User: My target is the chemotaxis protein methyltransferase CheR from Gemmataceae, possibly just one domain of it.

Target sequence: MTLVTVHTRPRVLCVDDNHDVADSAADLLDLHGFETRVCYDGQTALTLVVNFAPDICLIDLNMPGMDGDQVAAQLRDVGRPVVLVAVTAASDDRARRRIAAAGFDLHLVKPVDPRQLPTILTSIWPKMSEDAPGS

Starting nanobody: QLQLVESGGGLVQAGGSLRLSCTASGSVYDMGWFRQGPGKEREFVAYIILRGGSTFYADSVKGRFTISRDNAKNTLYLQMNSLKSEDTAVYYCAATTESGGIYRMVWGKGTRVTVSS

A model of the two together, with the target as the first chain:
Amino acid sequence: MTLVTVHTRPRVLCVDDNHDVADSAADLLDLHGFETRVCYDGQTALTLVVNFAPDICLIDLNMPGMDGDQVAAQLRDVGRPVVLVAVTAASDDRARRRIAAAGFDLHLVKPVDPRQLPTILTSIWPKMSEDAPGS
Amino acid sequence: QLQLVESGGGLVQAGGSLRLSCTASGSVYDMGWFRQGPGKEREFVAYIILRGGSTFYADSVKGRFTISRDNAKNTLYLQMNSLKSEDTAVYYCAATTESGGIYRMVWGKGTRVTVSS
Repeated sequence: MTLVTVHTRPRVLCVDDNHDVADSAADLLDLHGFETRVCYDGQTALTLVVNFAPDICLIDLNMPGMDGDQVAAQLRDVGRPVVLVAVTAASDDRARRRIAAAGFDLHLVKPVDPRQLPTILTSIWPKMSEDAPGS
Repeated sequence: QLQLVESGGGLVQAGGSLRLSCTASGSVYDMGWFRQGPGKEREFVAYIILRGGSTFYADSVKGRFTISRDNAKNTLYLQMNSLKSEDTAVYYCAATTESGGIYRMVWGKGTRVTVSS
């Protein structure tokens, strides 16, 4: 049990059309024991979900061309557990409804201090193996 | 740690009614119901926003289901009327907690609803 956890780096896909935000998040997470991939649009994200097989997706919900809740819906169809983390500038009723209806596990309201991301994601990573919805 | 406990599931005839309850053991922000039918993905059913009490429904249940909340009892309800066989599922209570701009989703263990013809 413990040896498997020690040898496994959680995989995080960072999806944000803002290159600096996505790259900074990925760089900090990589320094803190996560394996990361970055992409800047929803279509690339769907490809990487298959090829990289992330454990966690950080998704900006308002990307050009394809919004993040559409990406989340398609990620649910992949058939394996992925922790979905929404990142938005908005926390109003409409935003919270969109995020809840899409089934996101976590919602971070901008501005997000990237130095807090490793702690935040570590707090939910053990829960992926423990906190499946009940039968 | 926050726990959500659902109750009120059971067997019911098509066209019938059932009321689900969910009690939270601590402070929660927004609350809602999701369901997972046999061989299907978990899907959104209804949601209620703490502030102002705004409600939202999936199209498949609109007009038939009513979500409500008793804040004094920390309890969420789902009144289900005109039930159809398609409503057969395990119904999960969900709630969010909020701290410093972080909203975390918490799930109950679910309560089974079976709608027979």

How does this design sit?

Reply: All structures and outcomes here are computed, not measured. Numbering is sequential along each chain, with no antibody scheme.

The binder's G101, Y103 and M105 form backbone hydrogen bonds with target V109, H107 and D105, like an added strand. Binder I102 rests on a hydrophobic patch, while F34, F44, Y47, I49 and F56 cover the target helix spanning D93 to A101. Binder D30 forms a salt bridge with target R96.

User: Binder R104 lies against target L106 and I124, near the similarly charged K127. Should R104M be considered a gain-of-binding variant?

Reply: No, it is predicted to lose binding, so the start remains the parent sequence, the best design so far. The variant has no reliable placement, suggesting that arginine contributes more than any repulsion costs.

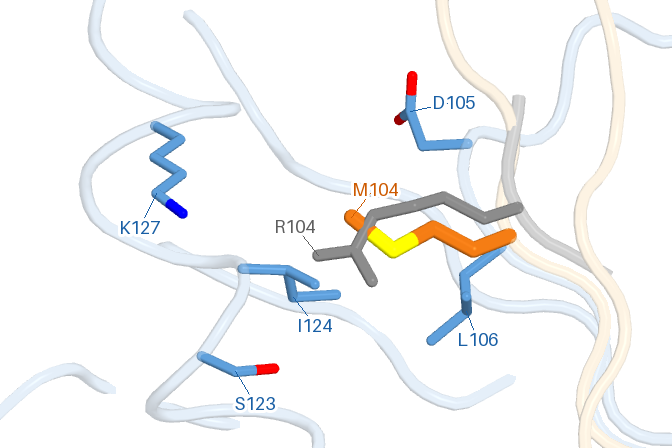
R104M beside target L106, I124 and K127, with the old side chain gray, the new one orange and target residues blue. Dashes in these pictures mark polar contacts in a single prediction; the text counts only contacts that most of the models share.

User: Binder M105 touches target A100 and D105. What happens to binding if we go with M105F?

Reply: Predicted binding gets weaker, so M105 stays. The binder's position becomes uncertain, perhaps because a rigid ring fits poorly where methionine can bend.

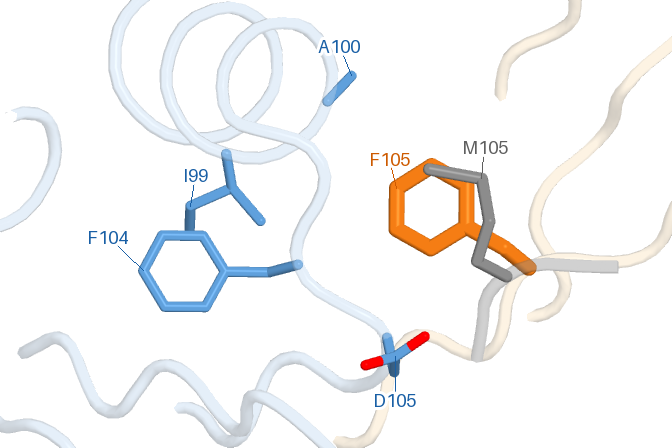
M105F with target A100, F104 and D105.

User: Binder I49 rests against target D93. Would I49V be a step backward?

Reply: No, a predicted step forward, and V49 joins the parent sequence. Valine still touches D93, though binder Y92 loses contact with target P133. The smaller side chain may sit more comfortably against the helix.

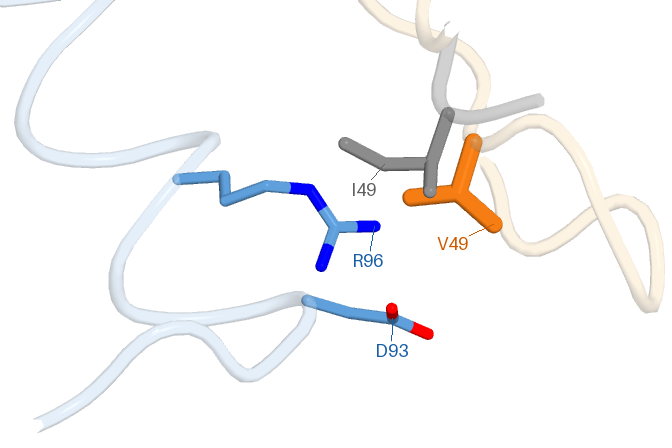
I49V with target D93 and R96.

User: Binder R104 now touches target L106 and hydrogen-bonds to S123. Compared with the parent sequence, does R104L improve binding?

Reply: No, computed binding declines sharply, and R104 stays. No dependable arrangement emerges. Leucine lacks arginine's reach and polar tip, either of which may matter here.

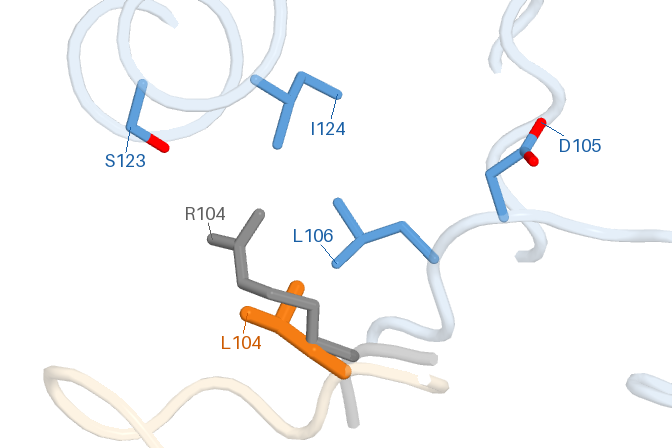
R104L with target L106, S123 and I124.

User: Binder F56 lies against target R97. Does F56Y count as a gain-of-binding variant?

Reply: Yes, it is predicted to gain binding, and Y56 is carried forward. The ring still meets R97, while binder R104 loses its hydrogen bond to target S123. These contacts don't explain the gain.

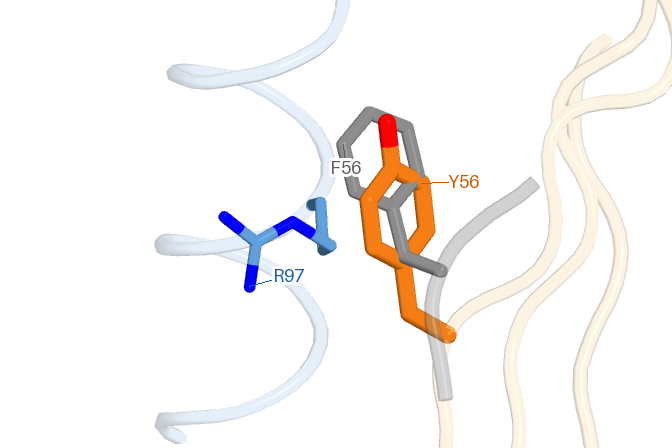
F56Y with target R97.

User: Binder Y29 touches target R96, and binder R104 touches target L106. What happens with Y29W and R104L together?

Reply: Modelled binding gets much weaker, so neither is kept. The complex is too uncertain to read contacts from. R104L is the likelier cause, given its result alone, but Y29W cannot be judged separately.

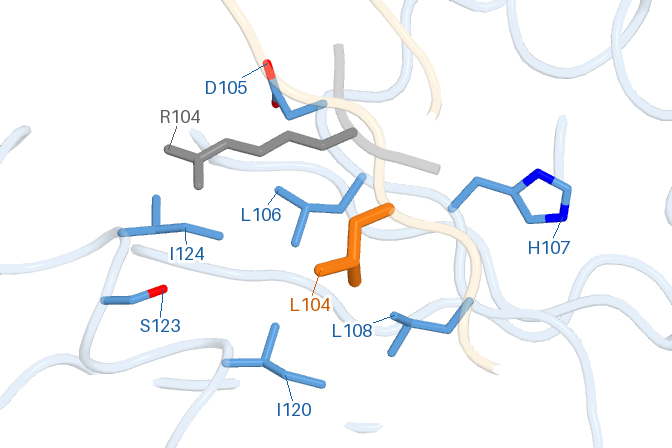
R104L with target L106, I120, S123 and I124.

User: Binder V49 touches target D93. Would restoring isoleucine with V49I be a step backward?

Reply: Yes, predicted binding worsens, so V49 stays. Isoleucine also touches D93, but both comparisons favor valine, hinting that the extra carbon is awkward to accommodate.

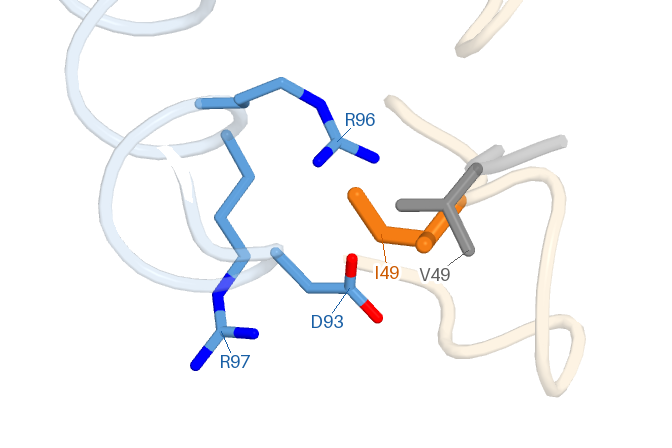
V49I with target D93, R96 and R97.

User: Binder Y29 leans on target R96, while binder G52 and S54 make no consistent contact. Does combining Y29A, G52S and S54N improve on the parent sequence?

Reply: Yes, computed binding improves, and all three are kept. A29 only grazes R96, but S52 and N54 both hydrogen-bond to target D93. Binder Y103 gains a hydrogen bond to R96, binder F44 reaches target R97, and binder R51 approaches R96, a like charge. Neutral donors suit a carboxylate and plausibly help, though this round isolates no single replacement.

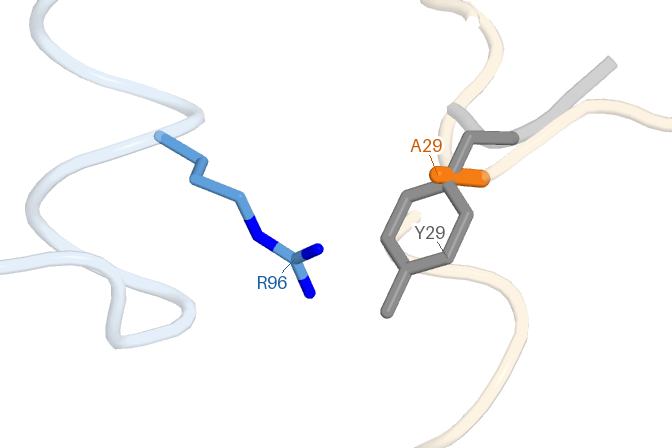
Y29A with target R96.

User: Binder G101 pairs its backbone with target V109. Should G101R be considered a gain-of-binding variant?

Reply: Yes, it gains predicted binding and enters the parent sequence. R101 keeps the pairing, lies against target V109 and P111, and hydrogen-bonds to their backbones. Binder R104 also regains contact with target I124. The long side chain probably uses surface that glycine cannot reach.

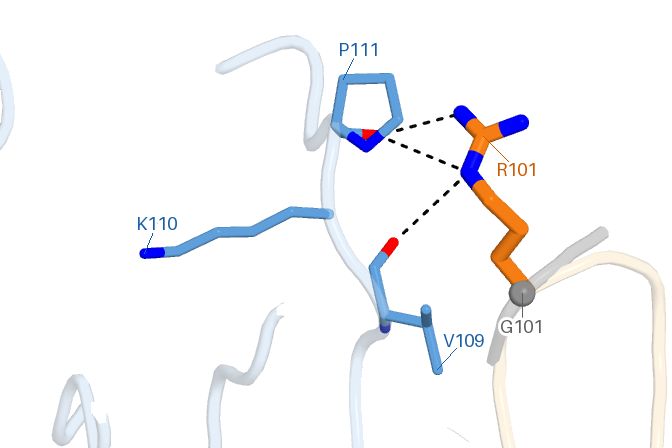
G101R with target V109, K110 and P111.

User: Binder Y103 covers target R96, H107 and V109, hydrogen-bonding to R96 and the H107 backbone. What happens if we go with Y103V?

Reply: Binding is predicted to get far weaker, so Y103 stays. The variant finds no convincing position. Valine is probably too short to span the target's helix and strand, and it has no hydroxyl.

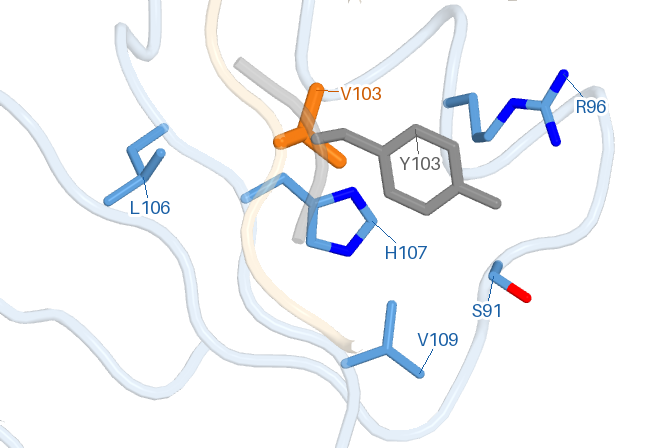
Y103V laid onto the earlier design's pose, with target R96, H107 and V109.

User: Binder R51 has no lasting contact, and binder Y56 touches target R97. Would R51S with Y56F be a step backward?

Reply: No, a modelled step forward, and both are kept. S51 makes no regular contact either, while F56 meets target D93, R94 and R97. That broader contact may help, as may removing a positive charge near an arginine-rich helix. Since tyrosine wins the earlier isolated comparison, phenylalanine cannot simply take the credit.

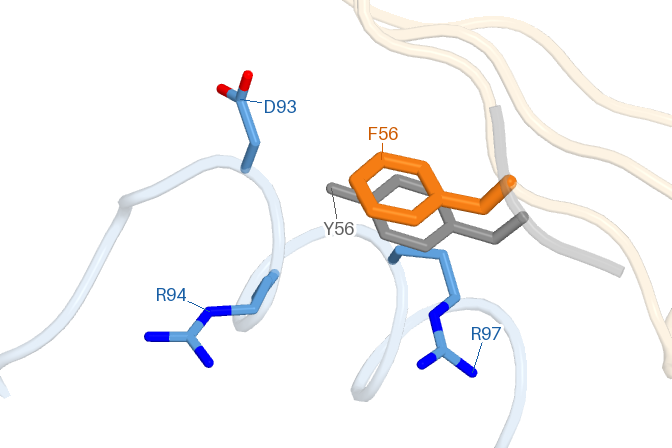
Y56F with target D93, R94 and R97.

User: Binder I102 sits on target L106, L108 and I120. Does I102Y bind better than the parent sequence?

Reply: No, expected binding declines, and I102 stays. Tyrosine touches the same residues, but binder R101 no longer rests against target V109. This hydrophobic patch seems to prefer a compact aliphatic group to a larger, polar-tipped ring.

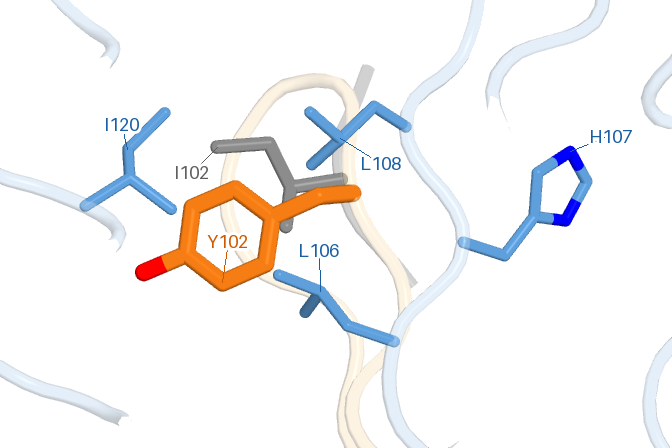
I102Y with target L106, L108 and I120.

User: Binder V49 touches target D93, and binder M105 touches target A100 and D105. Binder R101 contacts target V109, P111 and the K110 backbone. Do V49I, R101N and M105R together make a gain-of-binding variant?

Reply: No, the combination loses predicted binding, and none is kept. I49 adds contact with target R96, which also gains a backbone hydrogen bond with binder A29. N101 hydrogen-bonds to the V109 and P111 backbones but loses the K110 bond and the packing against P111. R105 holds D105 but loses A100. Isoleucine's earlier results make it a suspect, though the lost contacts may contribute.

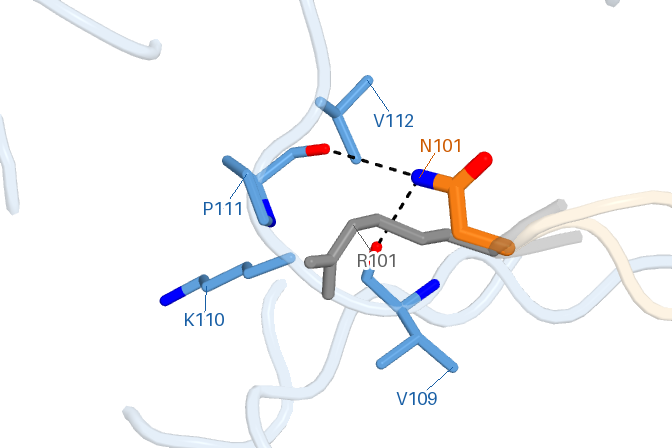
R101N with target V109, K110 and P111.

User: Binder F56 meets target D93, R94 and R97, and binder R101 spans target V109 to P111. Binder R104 contacts target L106, S123 and I124. What happens with F56Y, R101G and R104L?

Reply: Computed binding gets weaker, so the parent sequence stands. Y56 touches only R97, and G101 keeps just the backbone pairing. L104 rests on target L106 and M128, without the hydrogen bonds to S123. Losing both arginines probably hurts, in line with the single replacements at those positions.

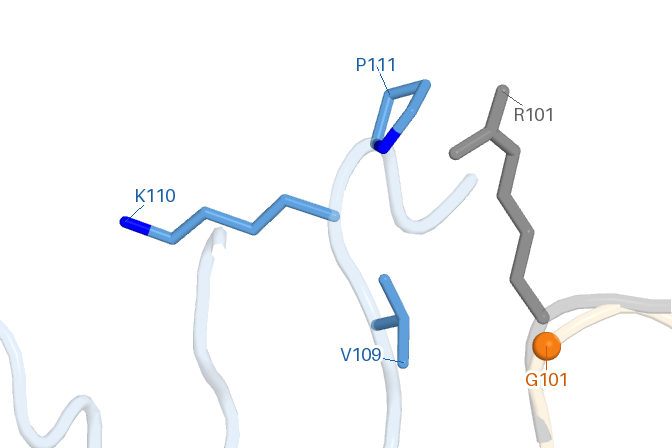
R101G with target V109, K110 and P111.

User: Binder S52 hydrogen-bonds to target D93. Would S52R be a step backward?

Reply: Yes, predicted binding worsens greatly, and S52 stays. R52 forms a salt bridge with D93, so the contact alone doesn't explain the loss. Arginine may be too bulky here, or unwelcome near the target's own arginines.

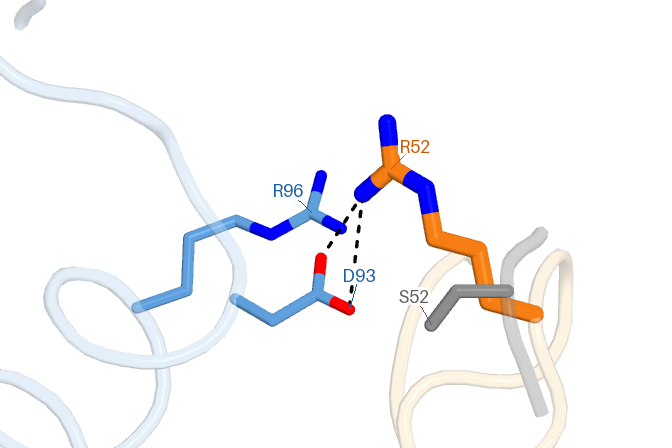
S52R with target D93 and R96.

User: Which design is best overall?

Reply: The one carrying Y29A, I49V, R51S, G52S, S54N and G101R is predicted to bind far better than the start, with a confidently modelled interface.

Its sequence: QLQLVESGGGLVQAGGSLRLSCTASGSVADMGWFRQGPGKEREFVAYIVLSSGNTFYADSVKGRFTISRDNAKNTLYLQMNSLKSEDTAVYYCAATTESGRIYRMVWGKGTRVTVSS

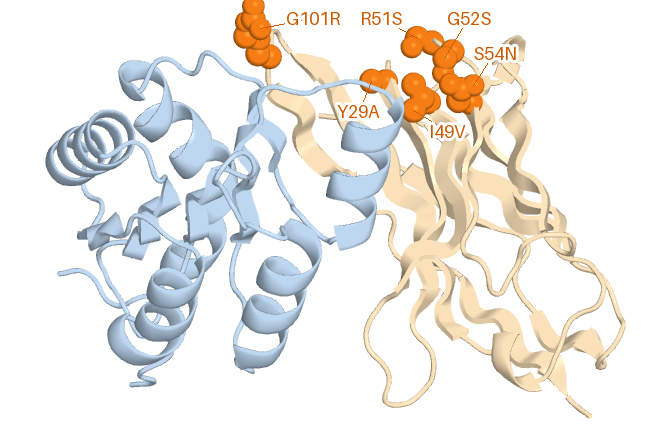
The whole final complex, with the target pale blue, the binder pale orange and side chains that differ from the start as orange spheres.

User: What does this target want from a binder?

Reply: The predictions favor backbone pairing between binder positions 101 to 105 and the target's strand. Along that stretch, they favor a long arginine at 101 reaching target P111, a compact isoleucine at 102 on the hydrophobic patch, and tyrosine at 103 bridging strand and helix. They also prefer arginine at 104 near target S123 and flexible methionine at 105 against target A100.

Around target D93, they favor valine at binder position 49 and small, neutral hydrogen-bond donors at 52 and 54, though those donors arrive together with Y29A. Binder D30 pairs with target R96, and aromatic rings at binder positions 34, 44, 47 and 56 cover the helix. Of those, only 56 is varied, and the choice between phenylalanine and tyrosine remains unsettled.

The predictions argue against aromatic rings at binder positions 102 and 105, a short side chain at 103, purely hydrophobic replacements at 104, and arginine at 52, even though it offers a salt bridge.